The binder, a nanobody, covered a surface of a phage tail protein built mostly from strands, where aromatic and other nonpolar side chains lay beside several acidic residues.

Target sequence: MTTKIIAVSGGFYFFGTEVKAPDGYVSLKSAAMFGGFGGGKGLPGVSRGDKSATVTLDRFDADEELFFPLTAVFAVMPSIDLYAFKGTTIR

Starting binder sequence: EVQLVESGGGLVQAGGSLRLFCAASGFTLGNSLMAWLRQAPGKRREWVALIGGDTPLAYADSVKDRFTISRDNAKNTVSLQMNSLKPEDTAIYFCARRLSDGSWLWGQGTQVTVSS

Backbone model:
Amino acid sequence: MTTKIIAVSGGFYFFGTEVKAPDGYVSLKSAAMFGGFGGGKGLPGVSRGDKSATVTLDRFDADEELFFPLTAVFAVMPSIDLYAFKGTTIR
Amino acid sequence: EVQLVESGGGLVQAGGSLRLFCAASGFTLGNSLMAWLRQAPGKRREWVALIGGDTPLAYADSVKDRFTISRDNAKNTVSLQMNSLKPEDTAIYFCARRLSDGSWLWGQGTQVTVSS
């Protein structure tokens, strides 16, 4: 999957489409930041699109690519397209 | 009153450097999520940089490796170091703080003009 959830320092999570990045970065386009998530199985459940899962996204400009220094990134997780997911609220 | 106030903008030649400051008044920044955004004439406001706690979290492609976001909690400020400035960096620069309800508190902005 090219759509990813990334976990970064300070307990923040971002969703977007992973694109080619220079060494030392992870890059997302069409990025959003998590406002919160819920449902039975936590973040893995959101990433799979479980029926009970919910997520709130704060969307960045759709044309923006955000470059995250690898020193800030704890994890990169494959994800369904959360913009198409019924459990997603965009705010 | 609770507000963010940007300063440090001005006129600078291409290739030059400038440092912007964002001061919080009426509250303590702490480890809150802070951002710089910018808006050029006739364009939408765009994200420039994000910081969470003391850690820079993200930069726009157009500014990565040239701009650095940082926090000074002793001075209750966030700053943006801008190096290798280009005319396309000309914009009003805004500081923003993420609030607990998911909205943003915005400053009034500071003008940066980069001449060739």

Residues are numbered sequentially along each chain, not by an antibody scheme. All structures and binding effects described here were inferred by computation, and none was measured. Each round applied one or two swaps to the baseline, the best design up to that point.

Round 1 made the swap R98Q in CDR3, where the arginine lay against target M33 and formed a salt bridge with D58, close to the like charge of R91. Predicted binding deteriorated. The variant could not be placed reliably on the target, but a neutral glutamine would presumably forfeit the attraction to D58.

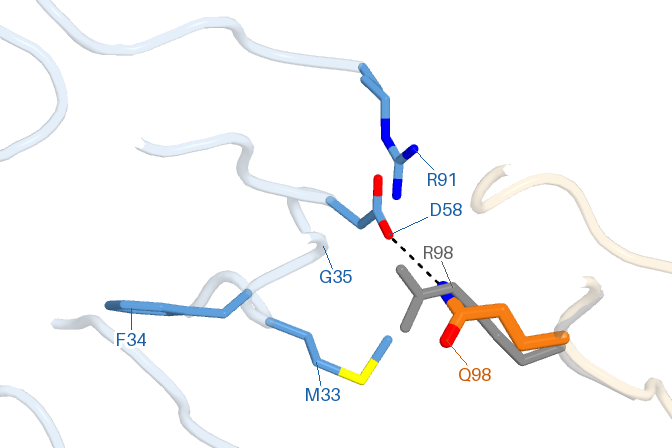
R98Q near target M33, D58 and R91, with the old side chain in gray, the new one in orange and target residues in blue. Each close-up shows one of several predicted models, with close polar atoms joined by dashes; the text follows the consensus of the predictions, so the two can differ.

Round 2 combined T55V and L57I in CDR2. T55 touched target S9 and A72, and L57 touched target V8, S9 and F12. The variant was predicted to be a weaker binder than the baseline. Its position on the target was uncertain, so no contact explained the loss.

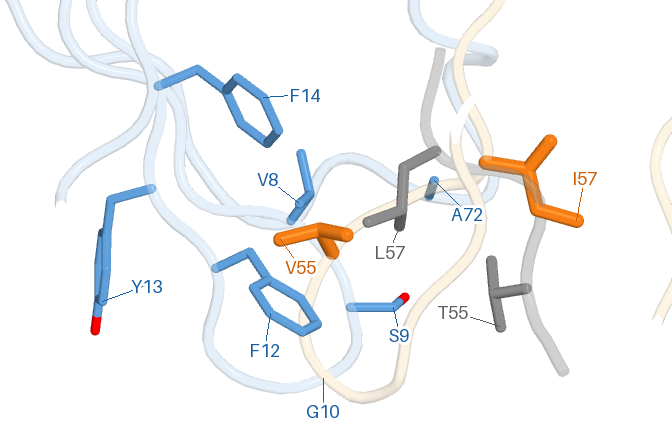
T55V and L57I, superimposed on the earlier design's pose, near target V8, S9, F12 and A72.

Round 3 tested R98K, again replacing the arginine that met target M33 and D58. In the model, the binder held the target more firmly, and the swap was carried forward. Lysine kept the M33 contact and the salt bridge, also rested against D58, and was no longer close to target R91. Its smaller charged group may have fitted better beside the aspartate.

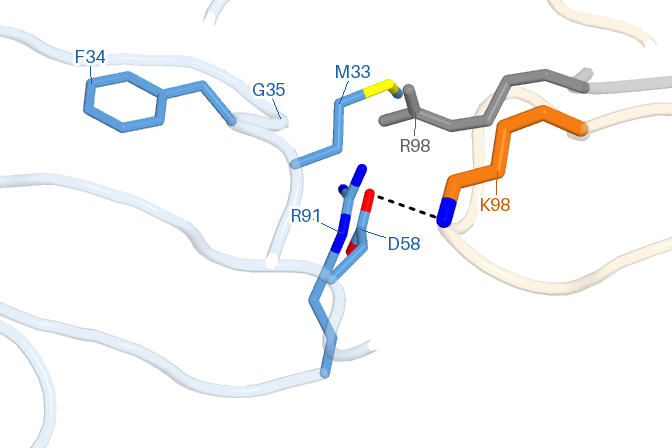
R98K beside target M33, D58 and R91.

Round 4 paired Y59K in CDR2 with D101L in CDR3. Y59 shared a backbone hydrogen bond with target F67 and leaned on P69, while D101 only grazed target R91. Computed binding was judged far worse. No dependable complex emerged, and the loss could not be assigned to either swap.

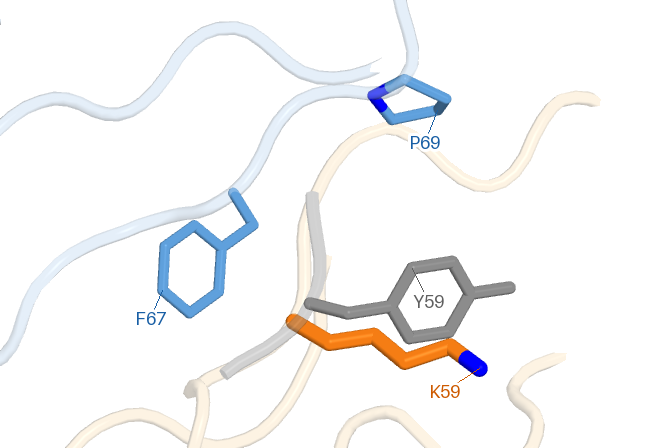
Y59K beside target F67 and P69.

Round 5 made the single swap Y59I at the tyrosine adjoining target F67 and P69. Grafting it onto the baseline loosened the predicted grip. The backbone bond survived and binder W47 gained a contact with target L66, but the P69 contact disappeared, as did a hydrogen bond from binder D65 to target Y25. In this setting, the losses apparently outweighed the gain.

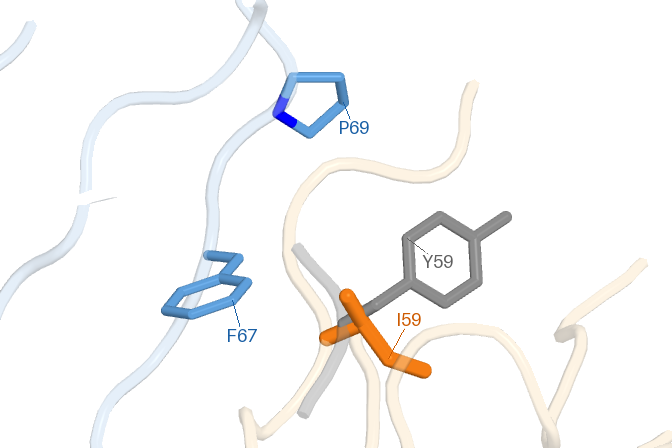
Y59I beside target F67 and P69.

Round 6 tested T55V alone, at the threonine touching target S9 and A72. The computed verdict was neutral, and the baseline kept T55. Valine, similar in shape, made the same contacts, so the hydroxyl seemed dispensable. This pointed to L57I, alone or in combination, as the source of the loss in round 2.

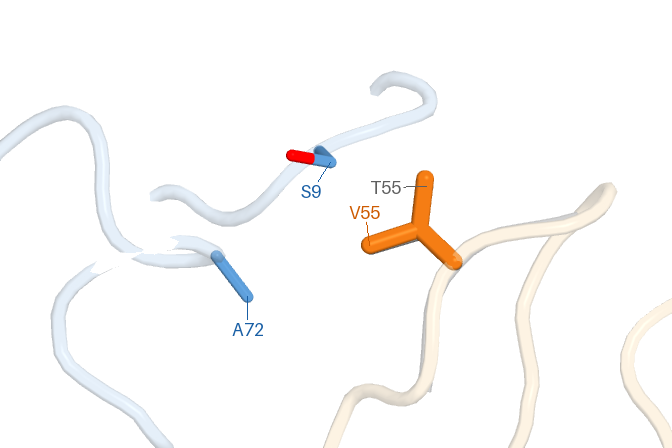
T55V beside target S9 and A72.

Round 7 introduced Y59M, putting a flexible chain in place of the ring that rested on target P69. Binding was predicted to deteriorate. Like isoleucine, methionine kept the backbone bond to target F67, while the P69 contact and the bond from binder D65 to target Y25 were lost. The backbone bond alone did not seem to account for the tyrosine's contribution.

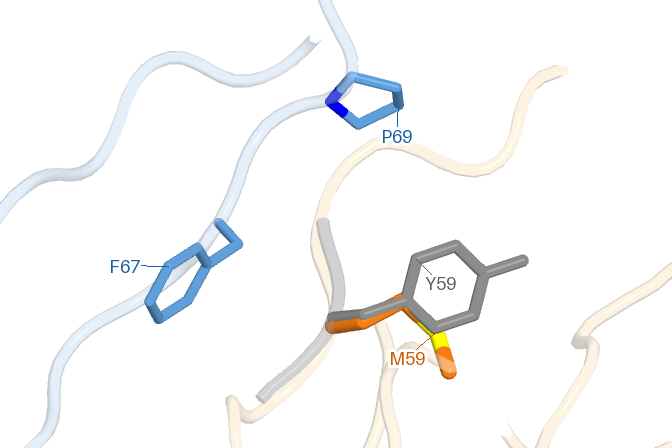
Y59M beside target F67 and P69.

Round 8 made the swap L33Y in CDR1, where leucine sat against target F12 and M33. The result was a weaker binder in the prediction. No trustworthy placement was obtained, though a large ring with a polar tip may have been hard to accommodate in this nonpolar spot.

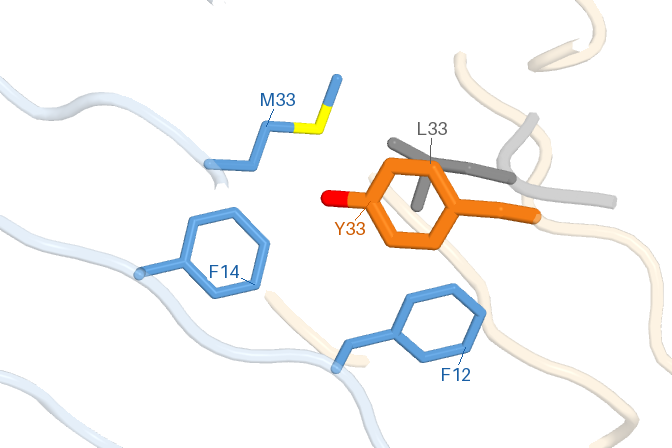
L33Y among target F12, F14 and M33.

Round 9 combined L50V and Y59I in CDR2. L50 contacted target F14 and F60, and Y59 contacted target F67 and P69. The modelled binder held the target far more firmly, and both swaps entered the baseline.

V50 only brushed F14, and I59 kept the backbone bond. In the binder's framework, L37 now reached target F60, while W47 met target M33 and hydrogen-bonded to the backbone of A31. Binder T55, L57 and D65 lost their respective contacts with target S9, F12 and Y25. Since Y59I alone had been unfavorable, L50V made the difference in its presence, perhaps because a shorter side chain let the framework settle closer. L50V was not tested with the tyrosine retained.

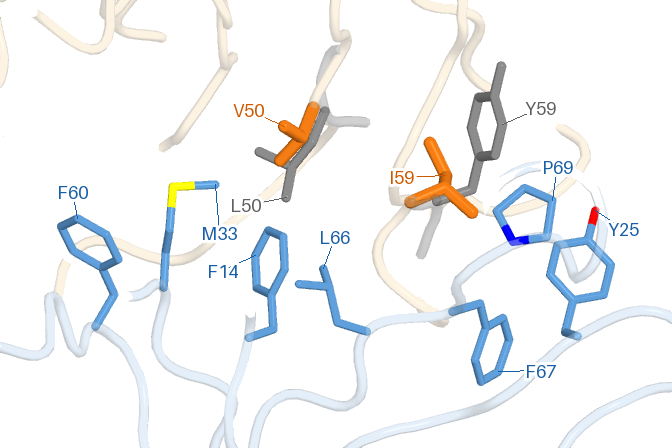
L50V and Y59I with target F14, M33, F60, F67 and P69.

Round 10 tested W104R in CDR3, where tryptophan lay against target M33 and D58 and hydrogen-bonded to the latter. Predicted binding was judged far worse. The arrangement of the complex was unresolved, but a positive charge near D58 seemed a poor substitute for the broad ring.

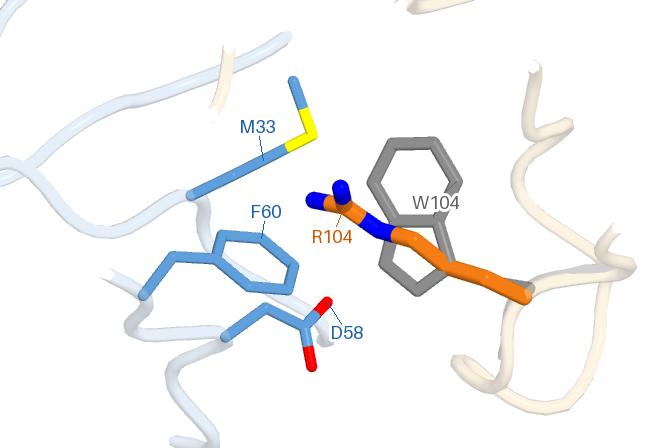
W104R, superimposed on the earlier design's pose, near target M33, D58 and F60.

Round 11 introduced K98N. In this baseline, the lysine touched target M33, bonded to the backbone of F34 and formed the D58 salt bridge, with R91 nearby again. The swap greatly loosened the modelled grip. Asparagine kept only the M33 contact, and binder W47 lost its bond to target A31. Together with R98Q, this suggested a need for a long, positively charged side chain.

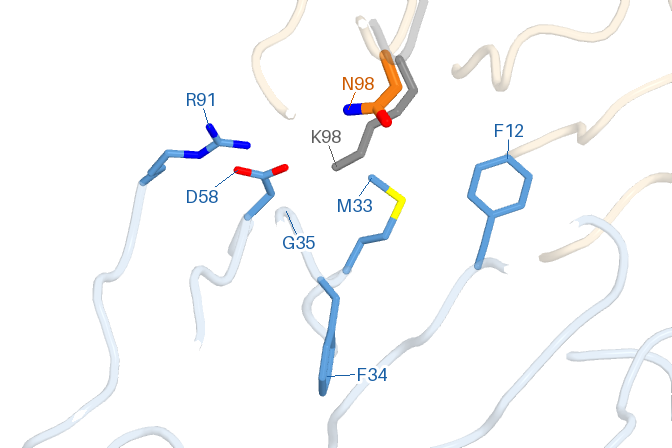
K98N near target M33, F34, D58 and R91.

Round 12 made the swap L33I at the leucine touching target F12 and M33. The computed verdict was a large loss. Isoleucine kept both contacts, but binder W47 lost its bond to target A31, and binder W104 no longer rested on target D58. Branching next to the backbone may have displaced neighboring parts of the interface.

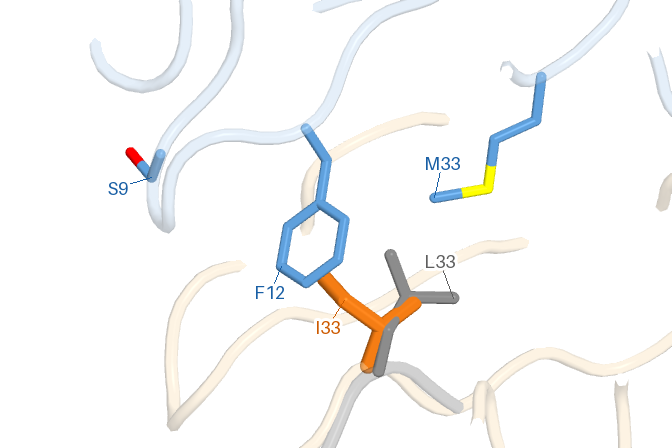
L33I near target S9, F12 and M33.

Round 13 paired T55P in CDR2 with G102S in CDR3. T55 made marginal contact with target A72, and the backbone of G102 hydrogen-bonded to target R91. Predicted binding deteriorated sharply, and no reliable pose was found. Both swaps restrict backbone geometry and could have distorted their loops, but their effects were not separated.

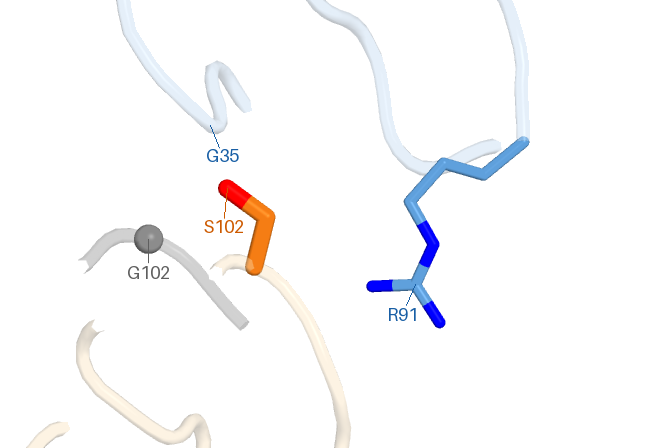
G102S beside target G35 and R91.

Round 14 tested V50F, enlarging the residue that lightly touched target F14. The variant was expected to be a much weaker binder. Phenylalanine pressed against target F14 and M33, but binder W47 lost its contacts with A31 and M33, and binder W104 stopped resting on target D58. As round 9 had suggested, bulk here probably kept more valuable contacts from forming.

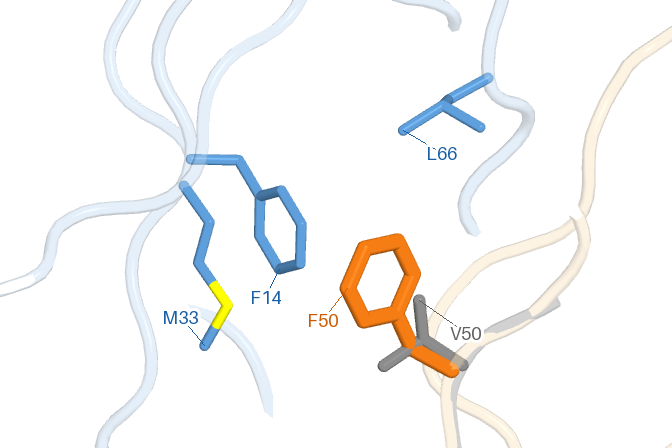
V50F among target F14, M33 and L66.

Round 15 introduced P56L in CDR2, where proline skimmed target P69 and A72. The binder was predicted to hold the target more firmly, and this variant became the baseline. Leucine settled against P69, although binder K64 and W104 lost their packing with target P22 and D58, respectively. Fuller nonpolar contact, or a less constrained backbone, may have explained the gain.

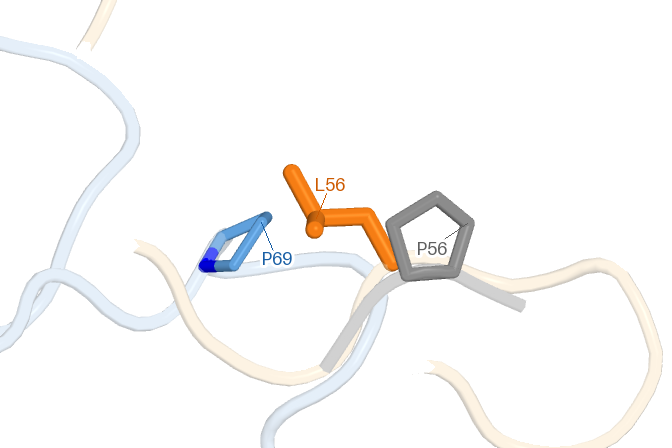
P56L beside target P69.

Round 16 made the swap I59A, at a residue bonded through its backbone to target F67. Modelled binding was judged worse. That bond persisted, but binder W47 lost its contacts with target F14 and A31, and binder A58 parted from target L66. The larger side chain may have helped to position its neighbors.

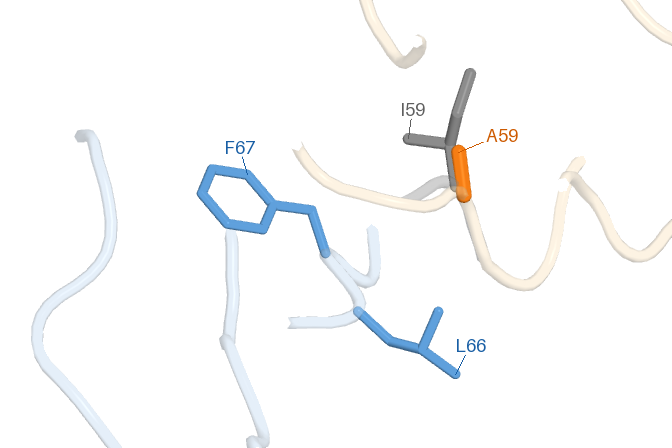
I59A beside target L66 and F67.

Round 17 tested W104N, replacing the tryptophan that lay on target M33 and hydrogen-bonded to D58. The swap greatly loosened the predicted grip. Asparagine still bonded to D58 but missed M33, and binder K98 lost its bond to the backbone of target F34. As with W104R, the ring's nonpolar surface appeared to matter.

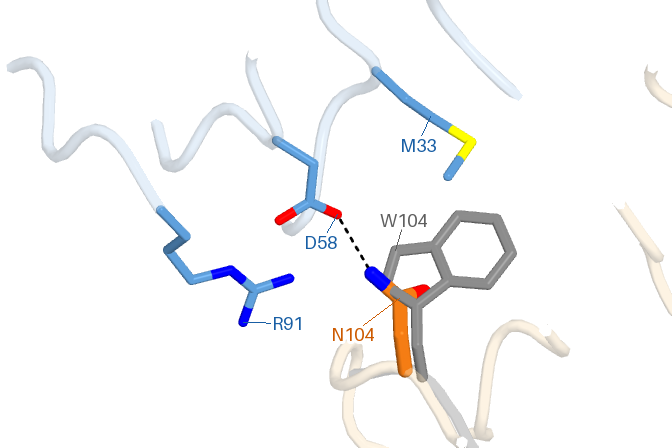
W104N near target M33, D58 and R91.

The best design was that of round 15. It carried L50V, P56L, Y59I and R98K, and was predicted to bind far better than the starting nanobody, with a confidently modelled interface.

Final binder sequence: EVQLVESGGGLVQAGGSLRLFCAASGFTLGNSLMAWLRQAPGKRREWVAVIGGDTLLAIADSVKDRFTISRDNAKNTVSLQMNSLKPEDTAIYFCARKLSDGSWLWGQGTQVTVSS

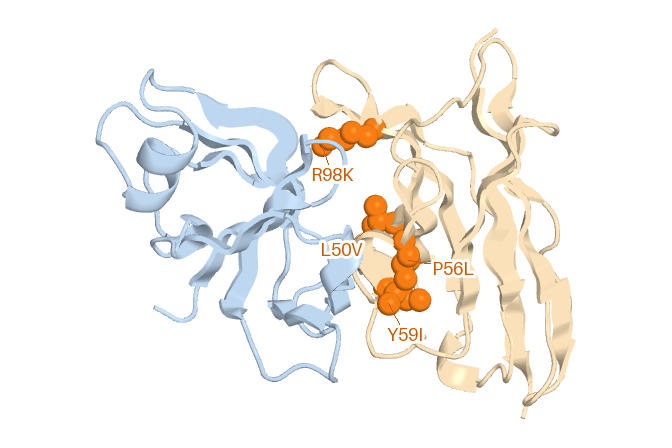
The final complex, with the target in pale blue, the binder in pale orange and the side chains that differ from the start as orange spheres.

Overall, the predictions favored a binder that covered the target's nonpolar patch of F12, F14, M33 and F60 with L33, L37, W47 and W104. A small valine at binder position 50, alongside I59, appeared to leave room for that fit. At the polar edge, they favored lysine at binder position 98 to pair with target D58. Binder I59 and D61 made backbone bonds to target F67 and E65, while leucine at 56 covered target P69 and leucine at 57 covered target V8 and S9.

The predictions disfavored neutral amides at binder position 98, an aromatic ring at 50, tyrosine or isoleucine at 33, and polar replacements for W104. Position 59 depended on context: tyrosine fared best of the residues tried with L50, whereas isoleucine worked with V50 and outperformed alanine there.